# Shaping a minibinder for a Marinobacter DUF4019 protein

A tyrosine on a strand of this Marinobacter DUF4019 domain-containing protein offers a binder both a backbone to pair with and an aromatic ring to lean against. All structures and binding outcomes here are computed predictions, not measurements.

Target sequence: MGRYTTILAGLTASLLSLTVCADSLPDRMAISEKTQAFMSAARSGDIAGAYERLKPVLGVEASPYEESARNAVAYFKRVTDKVGEPIAVSRVRTDVIAEDFTREIWLEKFEAAAIAWTFTFYQPHRNGWKLVGISYSTELDDLYQPLTAPD

Starting 86-residue minibinder: QDDPDRIRPVVSVDLFFSRDGEPEAVPAQLETDDPEDARDFFRRARRLQEAFLRAAAGTDDPEELRRAFERYYERMSRLLRRAERQ

In silico complex, binder last:
């Protein structure tokens, strides 16, 4: 008797899980919402939480992403120890490469330092954007220049 | 300006690209005391990433995309090993 009730409850939960388990983003507005959430967490000093916000839209096995997150957590702890917490974040530019790639460039500001972040998304199929790249750098050239400019 | 507590130069360029479940991620970070090393690594890594993105955007053939990523993976891994030797 109880096994049938448990099975029915399990089936209901599975259906809800399937409807929520989207691992891609439908458009650039959804991309912008996710990168905003990432950068808002980073602004609050929560780098680990920031990486968790984008992890669901990763199209690959998560271990290398988790390694990148750990490296970022360690680096940004050293940053905040030296120059304090971030004071602002802002989206600087969105680059589109054909219909296949979208890249967002962000500035993270500290009182005495600046970090450029870049997020790269790829859609193998329309309306199926996946995260394929995260960069952060003390090199700020991406803030000033189009990435595809010829030499 | 001249702040003795300046943060250490860093370049992290991470690409997480998969086709059909093969492991195709290259987490690459250089943190250094030499700003020139960071700038050089940034420019080289950026060039490799741009070459990949340009090749990937130019094809709808899955095999060409896979080969483009394999070239990126090999060259980025080599670049990172050179930076770590120094």
């Amino acid at each position: 008797m109880g096994r049938y009730t448990t099975i029915l409850a399990g089936l209901t939960a599975s259906l809800l899980s399937l409807t929520v388990c989207a691992d891609s983003l439908p458009d650039r507005m959804a991309i912008s919402e996710k990168t905003q959430a990432f950068m808002s967490a980073a602004r609050s000093g929560d780098i680990a939480g920031a990486y968790e916000r984008l992890k669901p839209v990763l199209g690959v096995e998560a271990s290398p992403y988790e390694e990148s997150a750990r490296n970022a957590v360690a680096y940004f702890k050293r940053v905040t120890d030296k120059v304090g917490e971030p004071i602002a974040v802002s989206r600087v530019r969105t680059d589109v490469i054909a219909e296949d790639f979208t890249r967002e460039i962000w500035l993270e500001k500290f009182e005495a330092a600046a970090i450029a972040w870049t997020f790269t998304f790829y859609q193998p199929h329309r309306n199926g954007w996946k995260l394929v790249g995260i960069s952060y750098s003390t090199e700020l050239d991406d803030l000033y220049q189009p990435l595809t400019a010829p030499d | 300006q001249d702040d003795p507590d300046r943060i250490r130069p860093v370049v992290s360029v991470d690409l997480f690209f998969s086709r059909d479940g093969e492991p195709e991620a290259v987490p690459a970070q250089l943190e250094t005391d030499d700003p020139e090393d960071a700038r050089d690594f940034f420019r080289r890594a950026r060039r490799l990433q741009e070459a990949f993105l340009r090749a990937a955007a130019g094809t709808d053939d899955p095999e060409e995309l896979r080969r483009a990523f394999e070239r990126y993976y090999e060259r980025m891994s080599r670049l990172l090993r050179r930076a770590e030797r120094q």

That tyrosine is target Tyr136. The binder's first strand runs alongside it, pairing with the target backbone from Val132 to Thr138. Its second strand meets the target helix carrying Pro64 and Tyr75, and its first helix reaches target Phe101 and Glu139. Every change is made to the working design, the best binder sequence so far.

## 1. p.Phe42Ala + p.Glu50Leu

In the binder's first helix, Phe42 rests on target Ser137 and Glu139, while Glu50 forms a salt bridge with target Arg103 and touches Leu147. Predicted binding is essentially unchanged, so the starting design stays. Alanine still reaches target Glu139 and leucine still meets Leu147, suggesting that neither the ring nor the bridge is essential.

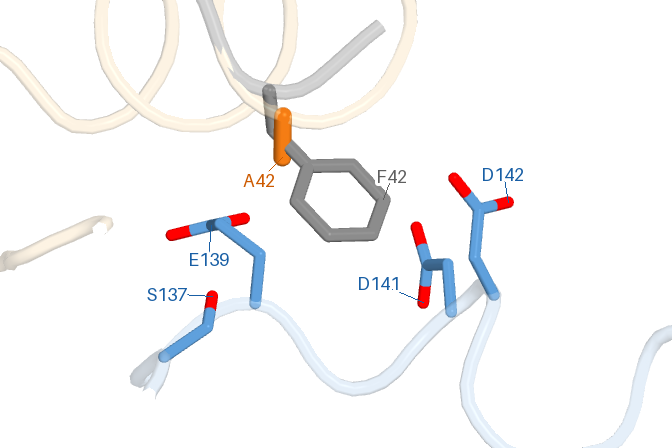
Binder p.Phe42Ala, old side chain gray and new orange, with target Ser137, Glu139, Asp141 and Asp142 in blue. Each close-up shows one of several predicted models, with close polar atoms joined by dashes; the text counts only contacts that most of the models share.

## 2. p.Leu15Met

Binder Leu15, on the first strand, only grazes target Val132 and Gly133. The variant is a better predicted binder and becomes the working design. Methionine packs against target Val132, probably because its longer, unbranched side chain reaches where leucine falls short.

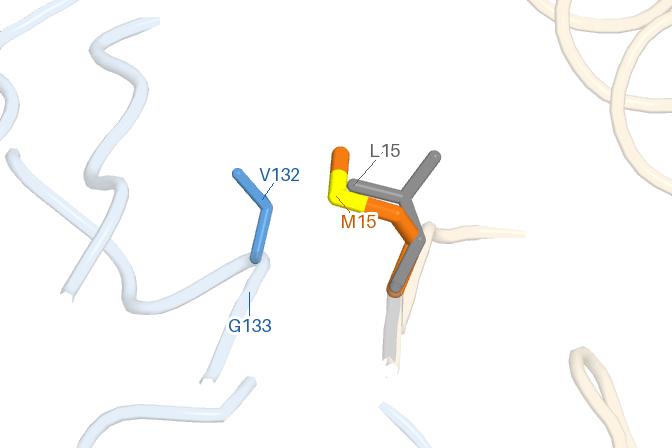
Binder p.Leu15Met beside target Val132 and Gly133.

## 3. p.Gln29Leu + p.Leu65Lys

Binder Gln29, on the second strand, hydrogen-bonds to target Tyr136; binder Leu65, on the second helix, touches target Tyr122. Predicted binding is improved, and both changes carry forward. Leu29 lies against target Leu8 and Asn71, pairing backbones with Leu8. Lys65 keeps the Tyr122 contact and adds a salt bridge to target Asp100. Either the packing or the charge pairing could explain the gain.

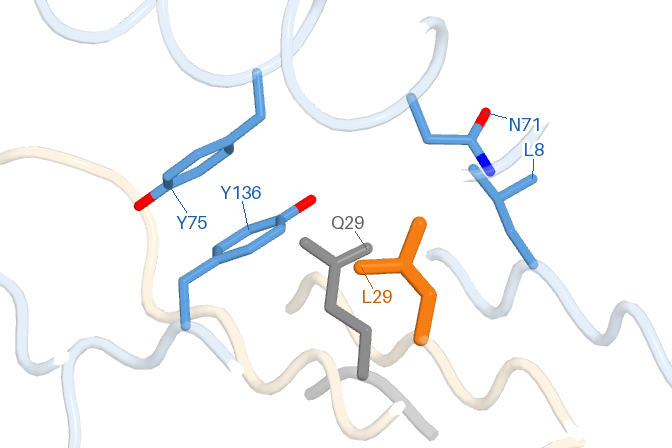
Binder p.Gln29Leu among target Leu8, Asn71, Tyr75 and Tyr136.

## 4. p.Phe16Ile

On the first strand, binder Phe16 nestles among target Leu58, Val60, Pro64, Tyr65, Val132 and Ile134. This design is a far poorer predicted binder and is dropped. Isoleucine preserves the backbone hydrogen bond to target Val132 but packs only against Tyr65. A short, branched side chain apparently cannot fill this broad hydrophobic pocket.

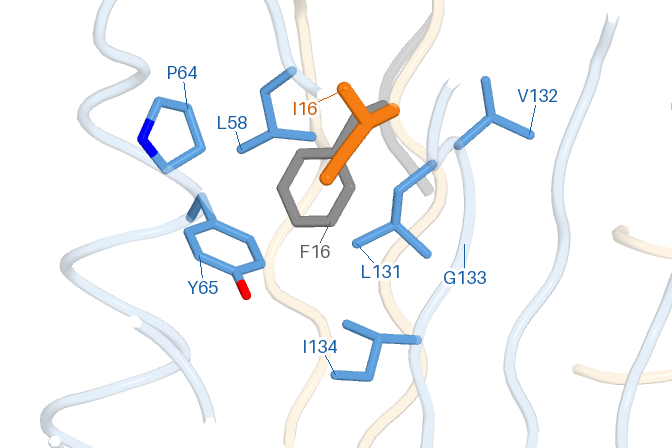
Binder p.Phe16Ile with target Leu58, Pro64, Tyr65, Val132 and Ile134.

## 5. p.Ser12Leu + p.Thr32Val

Binder Ser12 sits against target Tyr136 and pairs with its backbone, while binder loop residue Thr32 brushes target Tyr4 and Thr5. Predicted binding is sharply reduced, and neither change is kept. No reliable pose emerges. Leucine may crowd the strand pairing, although its effect cannot be separated from the valine's.

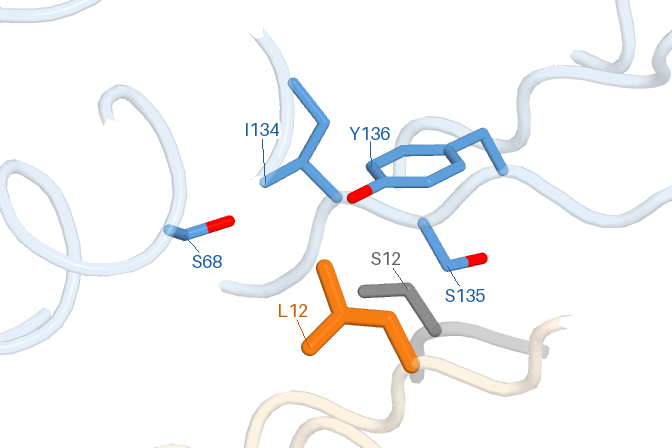
Binder p.Ser12Leu near target Ser68, Ile134, Ser135 and Tyr136.

## 6. p.Met15Asp + p.Arg39Ala

Binder Met15 contacts target Val132, and Arg39, on the binder's first helix, forms a salt bridge with target Glu139. The result is a much poorer predicted binder, which is discarded. It cannot be placed confidently on the target. Putting a charge beside a hydrophobic residue and removing a salt bridge are both plausible costs.

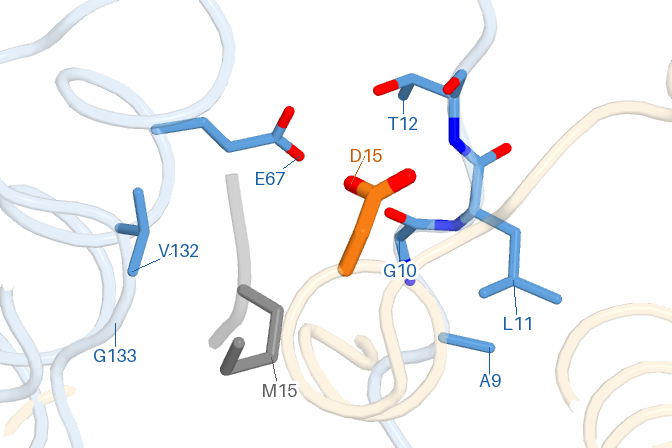
Binder p.Met15Asp, laid onto the earlier design's pose, near target Glu67, Val132 and Gly133.

## 7. p.Pro9His

Binder Pro9, in the loop before the first strand, skims target Thr138. Predicted binding hardly moves, so proline stays. Histidine makes the same glancing contact, suggesting that this side chain contributes little to the interface.

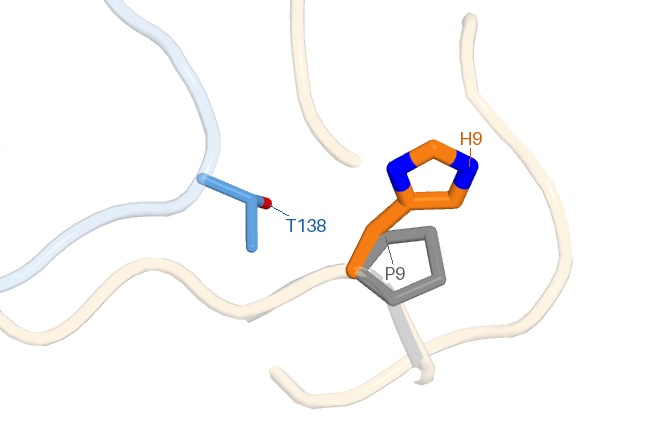
Binder p.Pro9His next to target Thr138.

## 8. p.Met15Ile + p.Arg39Tyr

In the working design, Met15 leans on target Val132 and Arg39 pairs with target Glu139. Predicted binding is greatly reduced, and the pair is rejected. Isoleucine scarcely reaches Val132, while tyrosine touches Glu139 without complementing its charge. Binder Lys65 also loses its packing against target Tyr122. Either change, or both, may be responsible.

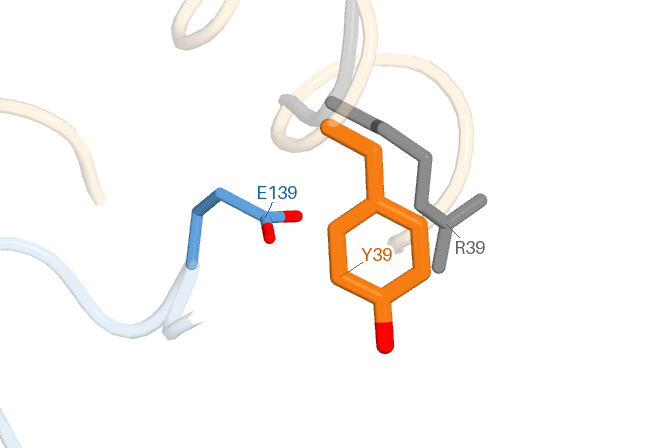
Binder p.Arg39Tyr beside target Glu139.

## 9. p.Glu84Gln

Near the end of the binder's second helix, Glu84 touches target Ile7. The design is about as good a predicted binder as before and is not adopted. Glutamine finds no lasting partner, so the original contact seems dispensable.

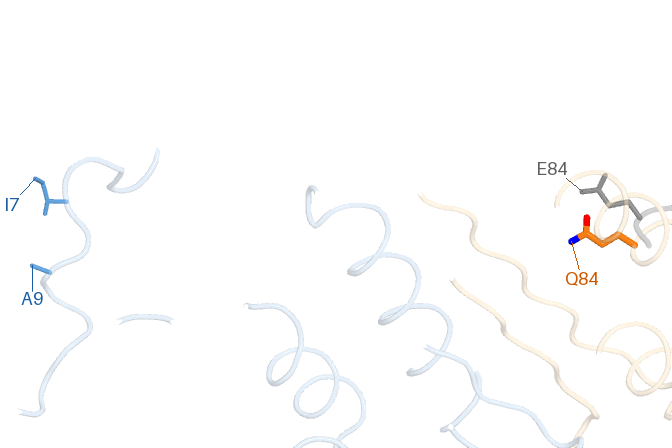
Binder p.Glu84Gln with target Ile7 and Ala9.

## 10. p.Glu50Arg

This change reverses the charge of binder Glu50, which forms a salt bridge with target Arg103. Predicted binding stays level, and glutamate is retained. Arginine instead pairs with target Asp151 and lies against Leu147, while binder Arg46 gains hydrogen bonds to the backbone of target Gln145 and Pro146. As in design 1, the original bridge appears optional.

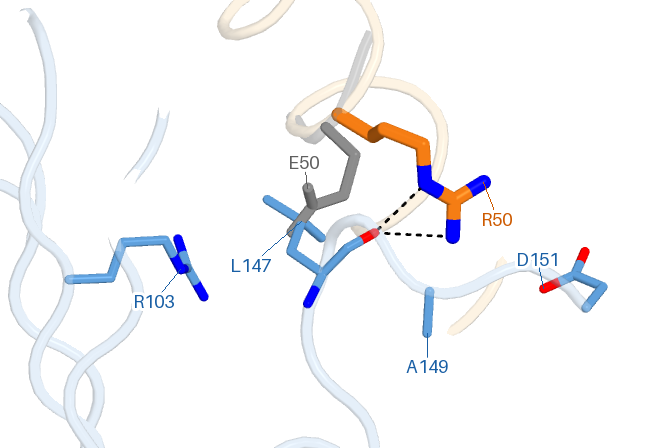
Binder p.Glu50Arg among target Arg103, Leu147, Ala149 and Asp151.

## 11. p.Met15Leu + p.Leu29Arg

Binder Met15 meets target Val132, and binder Leu29 meets target Leu8 and Asn71. Together the changes give a poorer predicted binder and are set aside. Leu15 largely loses touch with Val132. Arg29 keeps target Asn71 and hydrogen-bonds to Tyr136, but leaves Leu8 and approaches the positive charge of target Arg78. Undoing design 2 probably explains some of the loss, and repulsion may add to it.

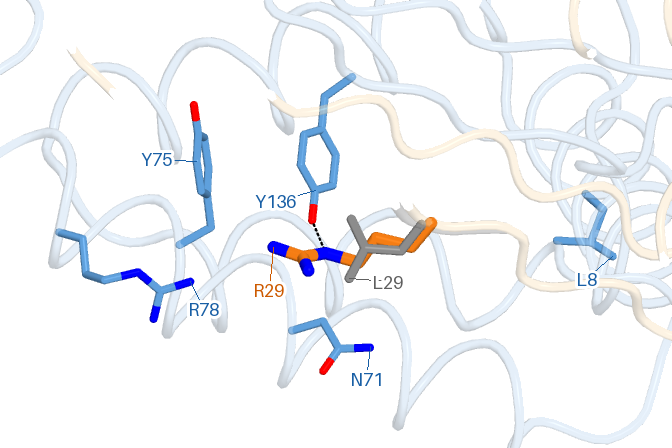
Binder p.Leu29Arg with target Leu8, Asn71, Tyr75, Arg78 and Tyr136.

## 12. p.Arg19Glu + p.Ala25Arg

Binder loop residue Arg19 has no consistent partner, while Ala25, on the second strand, touches target Pro64. Predicted binding is about the same, so the working design stands. Glu19 hydrogen-bonds to target Tyr122, and Arg25 keeps Pro64 while forming a salt bridge with target Glu67. Such polar contacts may only repay the cost of displacing water.

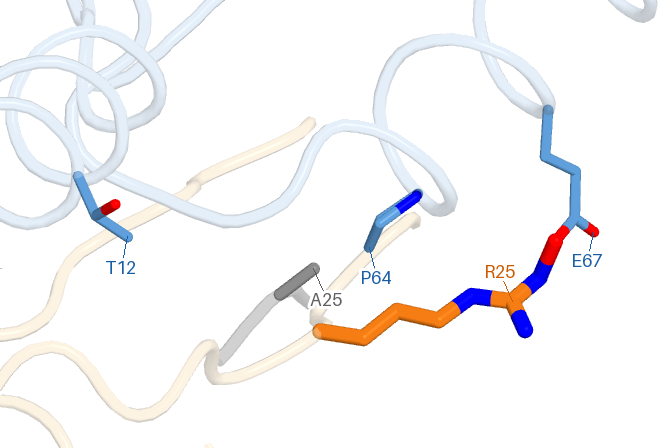
Binder p.Ala25Arg near target Thr12, Pro64 and Glu67.

## 13. p.Val11Lys + p.Glu31Lys

Binder Val11, on the first strand, lightly contacts target Tyr136, Ser137 and Glu139. Binder Glu31, on the second, pairs backbones with target Thr6, rests on Tyr75 and forms a salt bridge with Arg78. Predicted binding falls steeply, and both changes are dropped. The pose becomes uncertain. Lys31 may repel target Arg78, or Lys11 may disturb the strand that docks on the target.

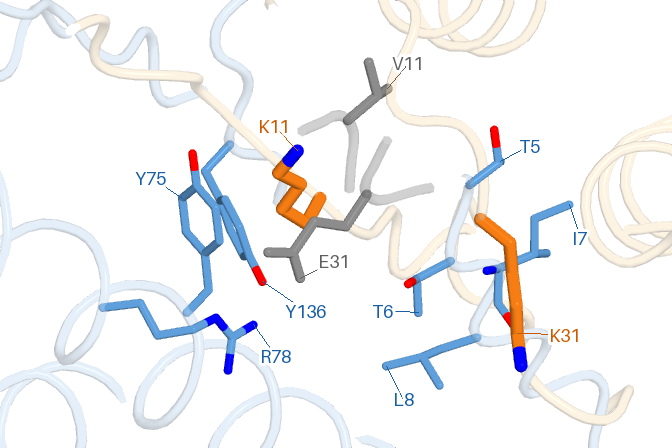
Binder p.Val11Lys + p.Glu31Lys, laid onto the earlier design's pose, with target Thr6, Tyr75, Arg78 and Tyr136.

## 14. p.Arg43Leu + p.Arg46Leu

In the binder's first helix, Arg43 makes no stable target contact, while Arg46 forms a salt bridge with target Asp142 close to target Arg103. This is a far poorer predicted binder, so the arginines stay. The pose shifts, with Leu43 against target Asp142 and Leu46 against target Leu147. Losing the Asp142 bridge may unseat the helix, though neither change is tested alone.

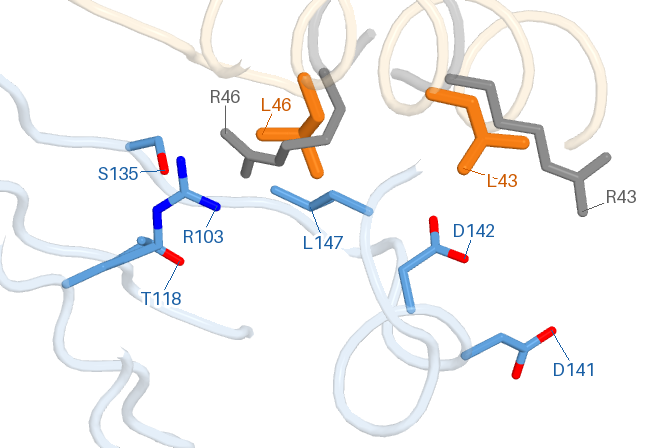
Binder p.Arg43Leu + p.Arg46Leu near target Arg103, Asp141, Asp142 and Leu147.

## 15. p.Val26Ser + p.Asp34Asn

Binder Val26, on the second strand, has no regular contact with the target, and binder loop residue Asp34 just grazes target Arg3. Predicted binding is improved, and both changes join the working design. Neither new residue holds on to the target. Elsewhere, binder Glu24 meets target Val60 and binder Arg19 nears the like charge of target Lys130, but the contacts do not clearly explain the gain.

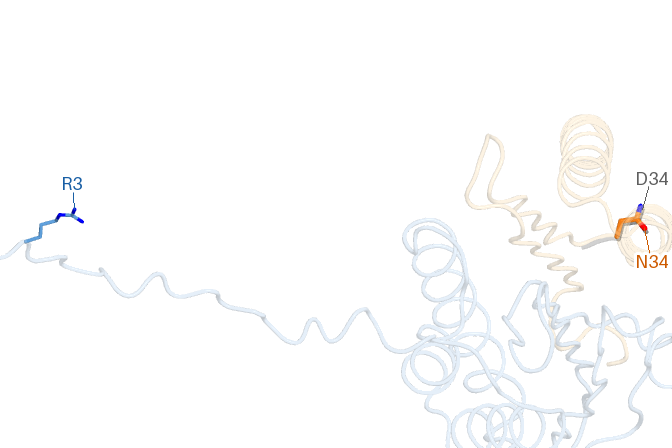
Binder p.Asp34Asn with target Arg3.

## 16. p.Pro27Asn

On the binder's second strand, Pro27 brushes target Ser68. Predicted binding is effectively unchanged, and proline remains. Asparagine hydrogen-bonds to the backbone of target Pro64, while binder Phe16 loses contact with target Val60; the two effects may cancel.

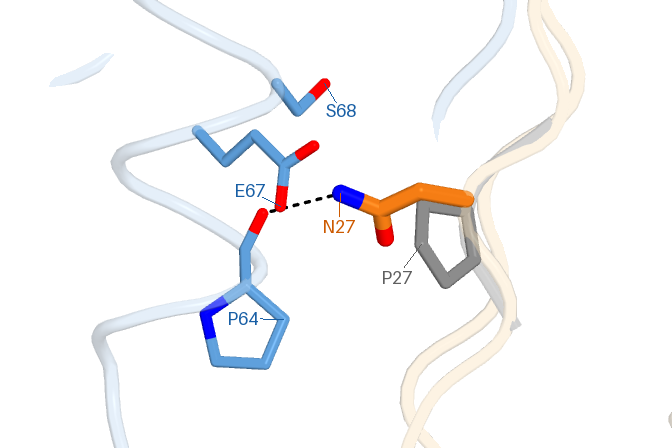
Binder p.Pro27Asn beside target Pro64, Glu67 and Ser68.

## What this target wants from a binder

Design 15 is the best overall, a far better predicted binder than the start, with a confidently modelled interface. It carries p.Leu15Met + p.Val26Ser + p.Gln29Leu + p.Asp34Asn + p.Leu65Lys.

Final sequence: QDDPDRIRPVVSVDMFFSRDGEPEASPALLETDNPEDARDFFRRARRLQEAFLRAAAGTDDPEEKRRAFERYYERMSRLLRRAERQ

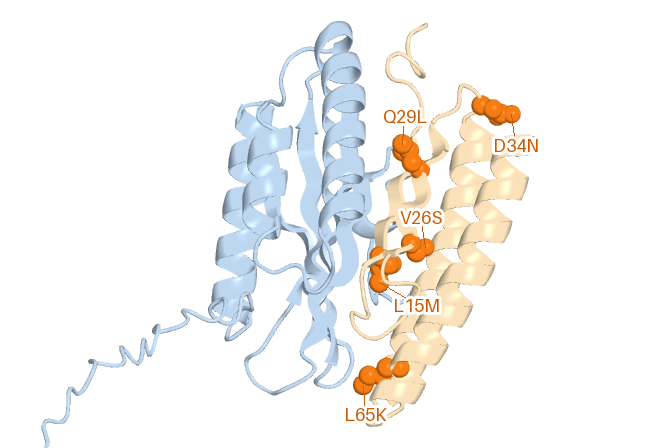
The final complex, target pale blue and binder pale orange, with side chains that differ from the start as orange spheres.

The predictions favor a binder strand that pairs through Val10, Ser12, Asp14 and Phe16 with the target backbone from Val132 to Thr138. The clearest side-chain preferences, each isolated by a single change, are an aromatic ring at binder position 16 for the pocket around target Tyr65, and flexible, hydrophobic methionine at 15 beside target Val132.

Around that strand, the favored design matches charges: binder Glu31 faces target Arg78, and binder Arg39, Arg46 and Lys65 face target Glu139, Asp142 and Asp100, respectively. Support for these, and for leucine at binder position 29, comes only from paired changes. Hydrophobic contacts from binder Ile7 to target Val79 and Val83, and from binder Leu53 to target Ile97 and Phe101, persist but are untested.

The predictions argue against replacing the ring at binder position 16 with a smaller, branched side chain. Less certainly, they disfavor bulk at 12, charge at 11 or 15, and breaking the salt bridges at 31, 39 and 46. Binder positions 9, 42, 50 and 84 tolerate the changes tried, and extra polar contacts from 19, 25 and 27 bring no clear predicted gain.